Side-chain swaps in a nanobody against a cupin protein

The target was a cupin domain-containing protein from a Gemmatimonadota bacterium, possibly a single domain of it. The site combined strand residues, mostly hydrophobic, with neighbouring loops and a stretch near the C-terminus.

Target: MAHCRSTRGANTLLALFLVAACTEAPPADAPAEDGATQLDAEVAVEPAAEANVFHPGDALPWGEPNNGMRYLALYGQSSAGGAPFVFRLEVQPGFELAPHTHPITEHMTVLSGNFFVGIGETFDRQAATAYGPGSYLAIAAGVPAYMWVEEETVVQVHGVGPLTTDFITPPEG

Starting nanobody: QVQLVESGGGLVQAGGSLRLSCAASGFTHEVRDMYWYRQAPGKEREWVAAINLLFPRTEYADSVKGRFTISRDNAKNTVYLQMNSLKPEDTAVYYCYVDERDDYWGQGTQVTVSA

Backbone model:
């Protein structure tokens, strides 16, 4: 439906075309309706539009176990910059992350088990706190944290991507 | 020196396949997160796929999901991007990226998909 281009005040169409009489600008930069100067110039590959997501608790699509972990993507992609994401991790004893930072605030909710988290650049089990089910943590962008579990633990993670990881120990070059 | 070297780009007809490789060297430990990005002419660089050891699963941009597969060599520091069912809109320079304290980018490999 081309829109108001013929609206140089040309209201003839109002009655039948349901013309939105106000947007007749020659500038075809309005929300890229089909306009784009003809749309096709390029059908640019656009990201898929956001959609509603529903995961009944008895039908969660957990991925296959790998290295003692399972991953459950709930919304979005954590690697995509500027986009919201939600996922869960199920981890087993032996899971441990050395001190690291993310470029975004990482929000975590403990759903089961106990999640040990410390803040700082040195892994110090005595300085960490255990967070049981129902706990919520937000670790700000750039703040180093380390973590581990001693029993099967499920944590939900959410934020606005990218959730990239920078470990405090630098690579040797 | 830390280096990322992409290879495997080229010209292919729509519907065809290519496999890109990224070899990482000069790191002193297993690189945990490796990514593919691409940049089409006149557009901003965009994320395509990721393989993250912290999350033992792969992630894909919606525009390539189901067609592209990222995987990792048992040698740990080489990743691949298998690109199937290629479309003209996949035409871009493809970059390997590693975020390990600093941002490391490869020089890119051109993929051109003709109609």
């Amino acid at each position: 439906m081309a829109h108001c281009r013929s609206t140089r005040g040309a209201n003839t169409l109002l009655a039948l075309f349901l013309v939105a009489a106000c947007t007749e600008a020659p500038p075809a930069d309005a929300p890229a309706e089909d306009g784009a100067t003809q749309l096709d110039a390029e059908v640019a590959v656009e990201p898929a539009a956001e959609a509603n997501v529903f995961h009944p608790g008895d039908a969660l699509p957990w991925g296959e176990p790998n290295n003692g972990m399972r991953y459950l993507a709930l919304y979005g992609q954590s690697s995509a910059g500027g986009a919201p994401f939600v996922f869960r991790l199920e981890v087993q004893p032996g899971f441990e992350l050395a001190p690291h930072t993310h470029p975004i605030t990482e929000h975590m909710t403990v759903l089961s088990g106990n999640f040990f988290v410390g803040i700082g650049e040195t892994f110090d089990r005595q300085a960490a706190t255990a967070y049981g089910p129902g706990s919520y943590l937000a670790i700000a962008a750039g703040v180093p944290a380390y973590m581990w579990v001693e029993e099967e633990t499920v944590v939900q993670v959410h934020g606005v991507g990218p959730l990239t990881t920078d470990f405090i120990t630098p690579p040797e070059g | 020196q830390v280096q990322l070297v992409e290879s495997g780009g080229g010209l292919v007809q729509a519907g065809g396949s290519l496999r890109l490789s990224c070899a990482a060297s000069g790191f002193t430990h297993e690189v945990r997160d490796m990514y593919w990005y691409r940049q089409a002419p006149g557009k901003e660089r965009e994320w395509v796929a990721a393989i993250n050891l912290l999350f033992p699963r792969t992630e894909y941009a919606d525009s390539v999901k189901g067609r592209f597969t990222i995987s990792r060599d048992n040698a740990k520091n080489t990743v691949y991007l298998q690109m199937n069912s290629l479309k003209p809109e996949d035409t871009a320079v493809y970059y390997c990226y590693v975020d390990e304290r600093d941002d490391y980018w490869g020089q890119g490999t051109q993929v051109t998909v003709s109609a």

All structures and binding effects here were computed, not measured. Numbering runs sequentially along each chain, without an antibody scheme.

At the start, the binder's CDR2 residues Leu54 through Arg57 lay against target Asn66, Met69, Tyr71, Leu89 and Leu97. Binder Trp47 and Glu59 met the target's Gln77 to Ala80 loop, while CDR1 and CDR3 met the stretch from target Thr164 to Pro171. Each mutant was built by swapping binder residues in the best design so far, the incumbent.

1. With Arg101 to His introduced, the predicted affinity rose. In CDR3, the arginine had rested on target Pro170 and Pro171, its backbone hydrogen-bonded to target Asp166. The pose shifted and histidine kept only Pro170, so these contacts did not explain the gain. The mutant became the incumbent.

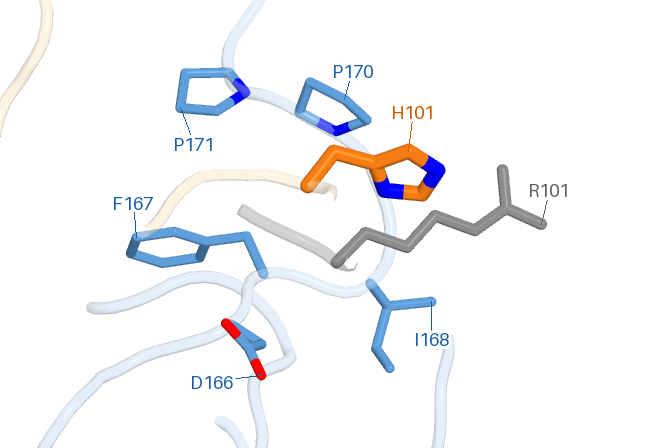
Arg101 to His near target Asp166, Pro170 and Pro171, with the old side chain gray, the new one orange and target residues blue. Here and below, any dashes link polar atoms that lie close in one sampled model; the discussion ignores those that don't recur across predictions.

2. According to the prediction, the mutant with Arg57 to Val and Glu100 to Tyr bound far worse than the incumbent. Arg57 had leaned on target Tyr71, while Glu100 in CDR3 only grazed the target's C-terminal stretch. No reliable pose emerged. Valine may have been too short to cover the Tyr71 ring, though either swap could have been responsible.

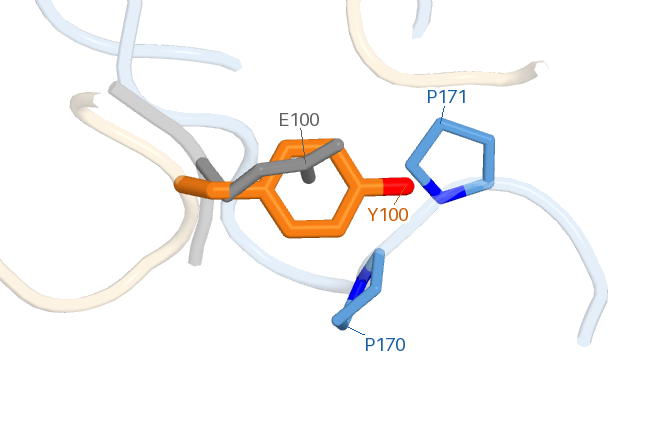
Glu100 to Tyr, overlaid on the earlier pose, near target Pro170 and Pro171.

3. Thr28 to Ser, Phe55 to Leu and Pro56 to Gly were flagged together as probably far looser than the incumbent. Thr28 in CDR1 had hardly reached target Gly173, but Phe55 had sat against target Tyr71 and Leu89, and Pro56 against target Asn66. The mutant could not be placed with confidence. Losing an aromatic ring and a rigid proline together may have unsettled CDR2 in this background.

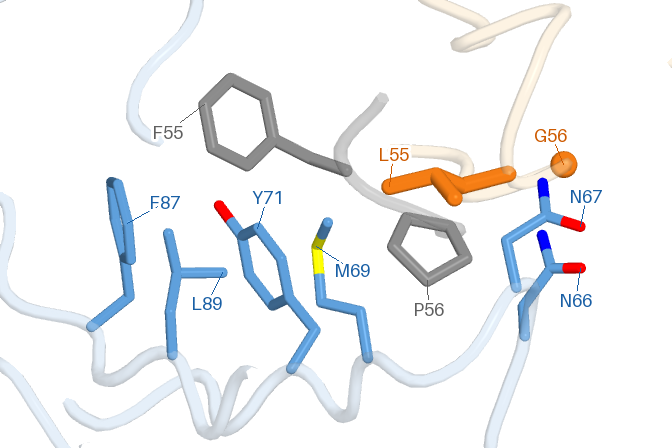
Phe55 to Leu and Pro56 to Gly, overlaid on the earlier pose, near target Asn66, Tyr71 and Leu89.

4. Arg57 to Ile with His101 to Gly seemed to hurt predicted binding. The old side chains had contacted target Tyr71 and Pro170 respectively, and the new pose was uncertain. Isoleucine lacks arginine's reach and charge, and glycine offers a proline ring little surface, so either could have contributed.

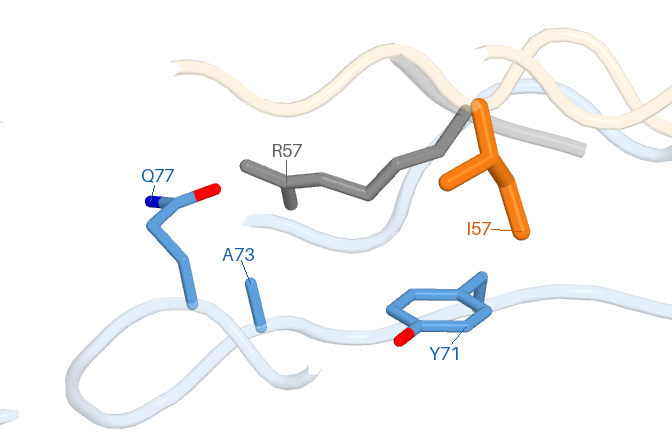
Arg57 to Ile, overlaid on the earlier pose, near target Tyr71, Ala73 and Gln77.

5. With His101 to Leu introduced alone, the computed affinity fell. Histidine had lain against target Pro170, and the leucine mutant found no convincing pose. A hydrophobic side chain evidently was not enough beside that proline; the position may have preferred a flat or polar group.

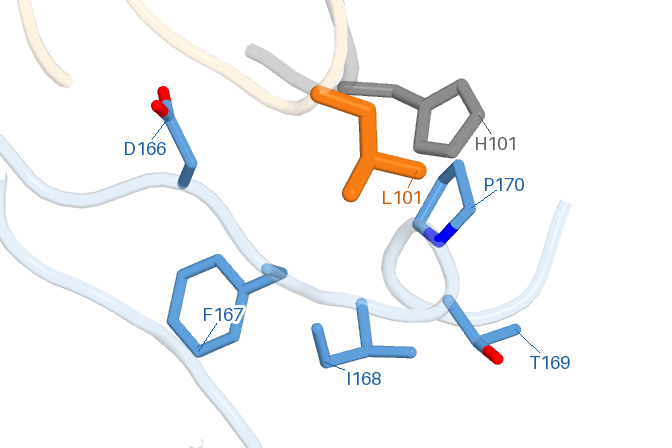
His101 to Leu, overlaid on the earlier pose, near target Asp166, Ile168 and Pro170.

6. The mutant with Tyr35 to His, Ala50 to Thr and Glu59 to Ser was predicted to bind far worse than the incumbent. Tyr35 in CDR1 had contacted target Thr164, and Ala50 in CDR2 had brushed target Ser79. Glu59 had hydrogen-bonded to the side chains and backbone of target Ser78 and Ser79. A short, neutral serine probably could not sustain that network, but with combined swaps and no trustworthy pose, the cause stayed open.

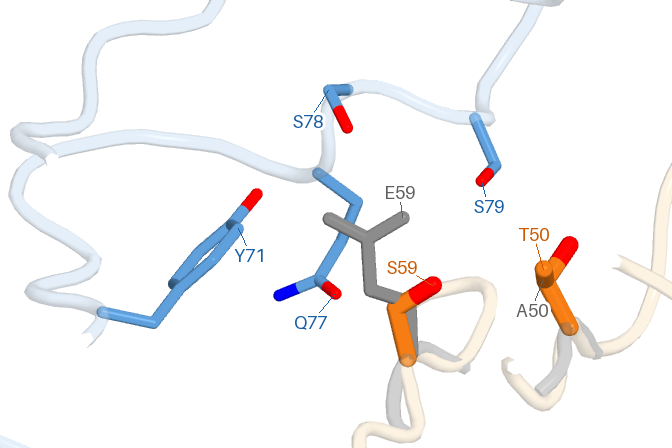
Glu59 to Ser and Ala50 to Thr, overlaid on the earlier pose, near target Gln77, Ser78 and Ser79.

7. Arg32 to Tyr with Phe55 to Leu came out of the prediction as probably indistinguishable from the incumbent. In a shifted pose, the CDR1 tyrosine kept arginine's contact with target Phe167 and added target Pro171. Leucine held on to target Leu89 and traded target Tyr71 for Phe87, staying in hydrophobic company. Either both swaps were tolerated or their effects cancelled, and neither was kept.

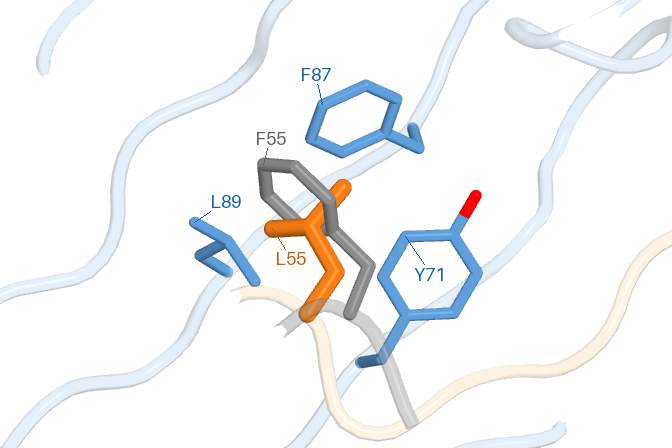
Phe55 to Leu among target Tyr71, Phe87 and Leu89.

8. Thr28 to Gln with Arg57 to Val seemed to hurt modelled binding badly. The pose was unresolved. Since Thr28 had only skimmed target Gly173, the likelier cause was taking Arg57 off target Tyr71, as in mutant 2. An aromatic ring suits arginine's flat, positive tip, which valine cannot imitate.

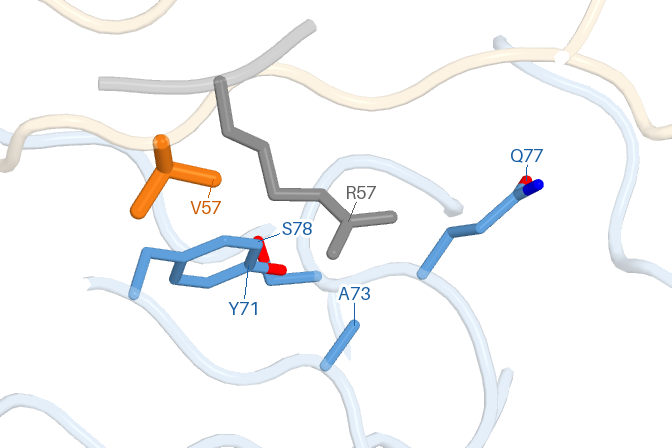
Arg57 to Val near target Tyr71, Ala73, Gln77 and Ser78.

9. With Arg32 to Tyr, Ala50 to His and Asn52 to His introduced, the predicted affinity fell sharply. Arg32 had rested on target Phe167, Ala50 had just reached target Ser79, and Asn52 in CDR2 had no lasting partner. No dependable pose remained. The same tyrosine had appeared without net harm in mutant 7, so suspicion fell on the histidines, perhaps through crowding where the small alanine had been.

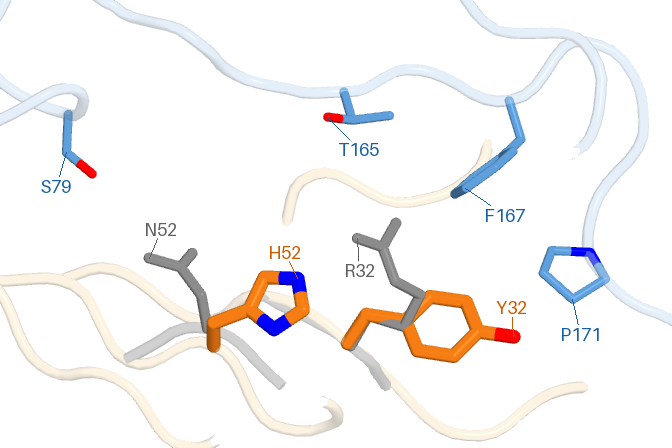
Arg32 to Tyr and Asn52 to His, overlaid on the earlier pose, near target Ser79, Phe167 and Pro171.

10. According to the prediction, the mutant with Leu53 to Thr, Leu54 to Tyr and Arg57 to Thr bound far worse than the incumbent. Leu53 had lightly touched target Asn66, while Leu54 had sat on target Leu97 and Arg57 on target Tyr71. The new placement was unreliable. Losing Arg57 again offered an explanation, although replacing both leucines with more polar residues may also have mattered.

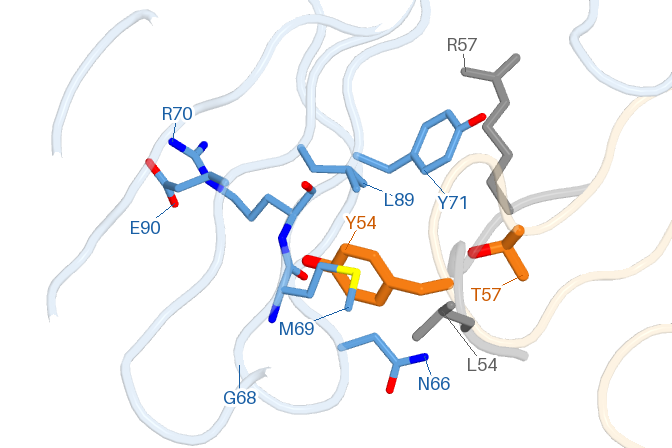
Leu54 to Tyr and Arg57 to Thr, overlaid on the earlier pose, near target Met69, Tyr71 and Leu89.

11. Glu100 to Phe was flagged by the prediction as probably looser than the incumbent. Glutamate had made only glancing contact with target Thr165, Asp166, Phe167 and Pro171, yet the mutant had no settled pose. Those faint contacts explained little. Taken with the tyrosine in mutant 2, the result suggested that a bulky ring fitted poorly here.

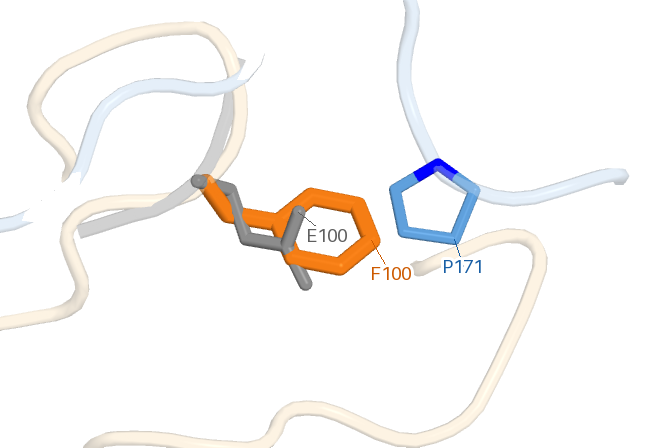
Glu100 to Phe, overlaid on the earlier pose, near target Pro171.

12. Leu54 to Phe with Asp99 to Thr seemed to help predicted binding. Asp99 in CDR3 had hydrogen-bonded to target Thr164, but its negative charge lay close to that of target Asp166. As the pose shifted, neutral threonine settled against Asp166, and binder position 54 moved from target Leu97 to Met69. Relief of repulsion and a larger hydrophobic surface were both plausible contributors. Both swaps were carried forward.

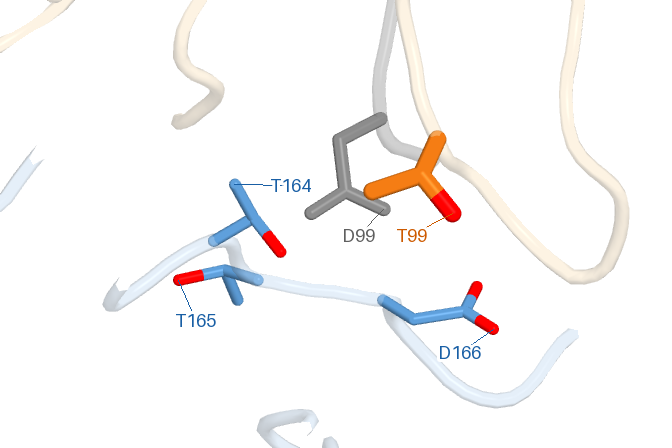
Asp99 to Thr, with the old binder overlaid on the new pose, near target Thr164, Thr165 and Asp166.

13. With Phe55 to Leu and Glu59 to Trp introduced, the computed affinity dropped steeply. Phe55 had contacted target Met69 and Leu89, and Glu59 had still been hydrogen-bonded to target Ser78 and Ser79. No credible pose was found. Leucine had passed in mutant 7, albeit in another background, so the stronger suspect was tryptophan, which cannot accept hydrogen bonds as a carboxylate does.

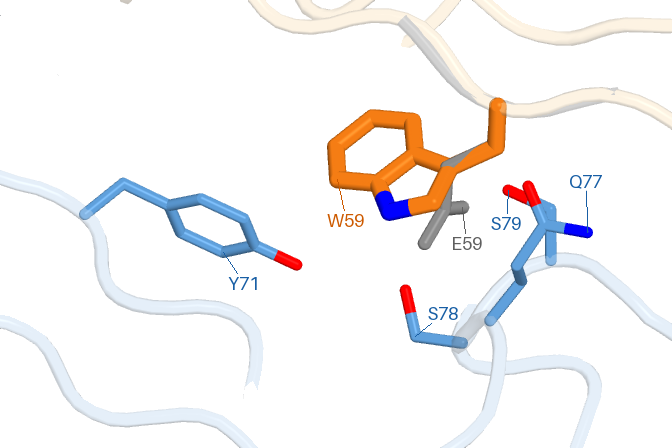
Glu59 to Trp, overlaid on the earlier pose, near target Tyr71, Gln77, Ser78 and Ser79.

14. The mutant with Asn52 to Leu, Glu100 to Ile and Asp102 to Gly was predicted to bind better than the incumbent. Neither Asn52 nor Asp102 had held a consistent contact, and Glu100 had only brushed target Asp166 and Phe167. In the shifted pose, Leu52 grazed target Ser78 and Ser79, Ile100 lay on target Pro170, and the Gly102 backbone hydrogen-bonded to target Asp166. Binder Arg32 gained target Pro171, and binder Phe54 exchanged target Met69 for Leu97. Removing more negative charge near Asp166 may have helped, though no swap was isolated. All three were kept.

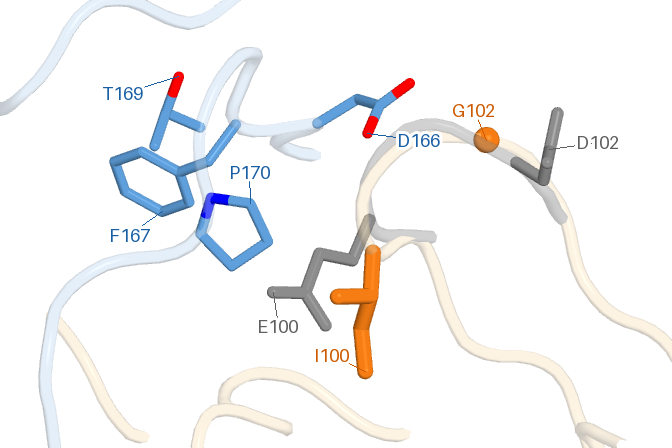
Glu100 to Ile and Asp102 to Gly near target Asp166, Phe167 and Pro170.

15. Pro56 to Gly with His101 to Arg was flagged by the prediction as probably tighter than the incumbent. By then, His101 had been hydrogen-bonding through its backbone to target Asp166, and also to the backbone of target Ile168. Arginine kept those bonds but lost the packing against target Ile168 and Pro170, while glycine retained little of proline's contact with target Asn66. The pose shifted: binder Phe54 gained target Met69, binder Phe55 gained target Phe87, and binder Arg57 lost a hydrogen bond to target Ser78. Glycine may have let the rings settle, whereas mutant 3 had neither ring, but arginine could equally have contributed. Both swaps were kept.

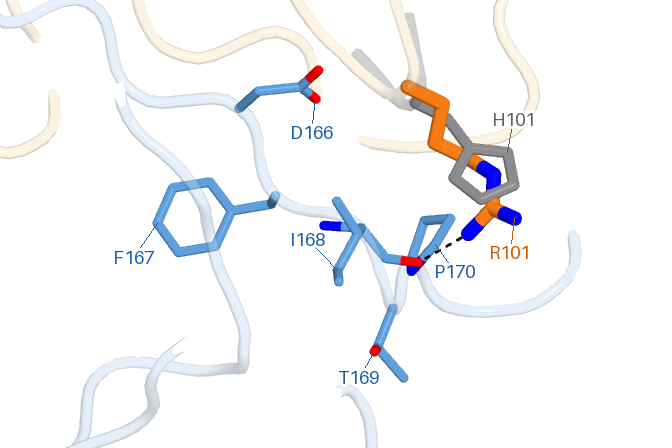
His101 to Arg near target Asp166, Ile168 and Pro170.

Mutant 15 was the best design overall, with a confidently modelled interface and far better predicted binding than the start. It carried Asn52 to Leu, Leu54 to Phe, Pro56 to Gly, Asp99 to Thr, Glu100 to Ile and Asp102 to Gly, with position 101 back at arginine.

Final nanobody: QVQLVESGGGLVQAGGSLRLSCAASGFTHEVRDMYWYRQAPGKEREWVAAILLFFGRTEYADSVKGRFTISRDNAKNTVYLQMNSLKPEDTAVYYCYVTIRGDYWGQGTQVTVSA

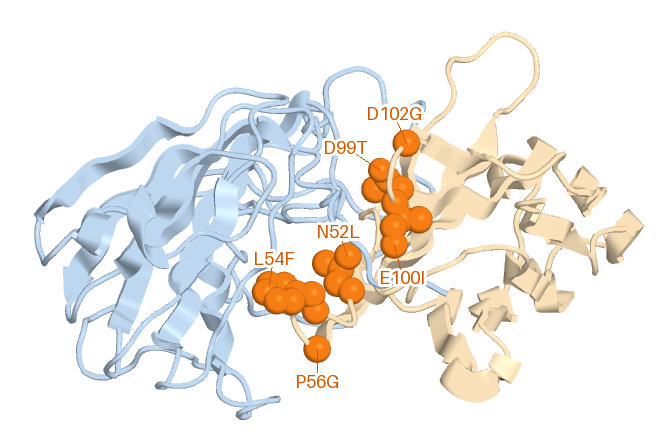
The final complex, with the target pale blue, the binder pale orange and side chains that differ from the start as orange spheres.

For this target, the predictions favored hydrophobic side chains at binder positions 54 and 55, finally phenylalanines covering target Met69, Tyr71, Phe87, Leu89, Phe95 and Leu97. They favored keeping binder Arg57 on target Tyr71 and binder Glu59 bonded to target Ser78 and Ser79: every mutant replacing either lost ground, though always alongside other swaps. Binder Trp47 and the Tyr60 backbone also held that serine loop, while binder Tyr35 and His29 met target Thr164 and Pro170.

In CDR3, the predictions favored neutral Thr99, Ile100 and Gly102 over the original acids, with histidine or arginine at 101 depending on background. That arrangement gave target Asp166 hydrogen bonds from Thr99 and the binder backbone. They argued against negative charge close to that aspartate, aromatic rings at binder position 100, leucine at 101 and, more tentatively, enlarging Ala50.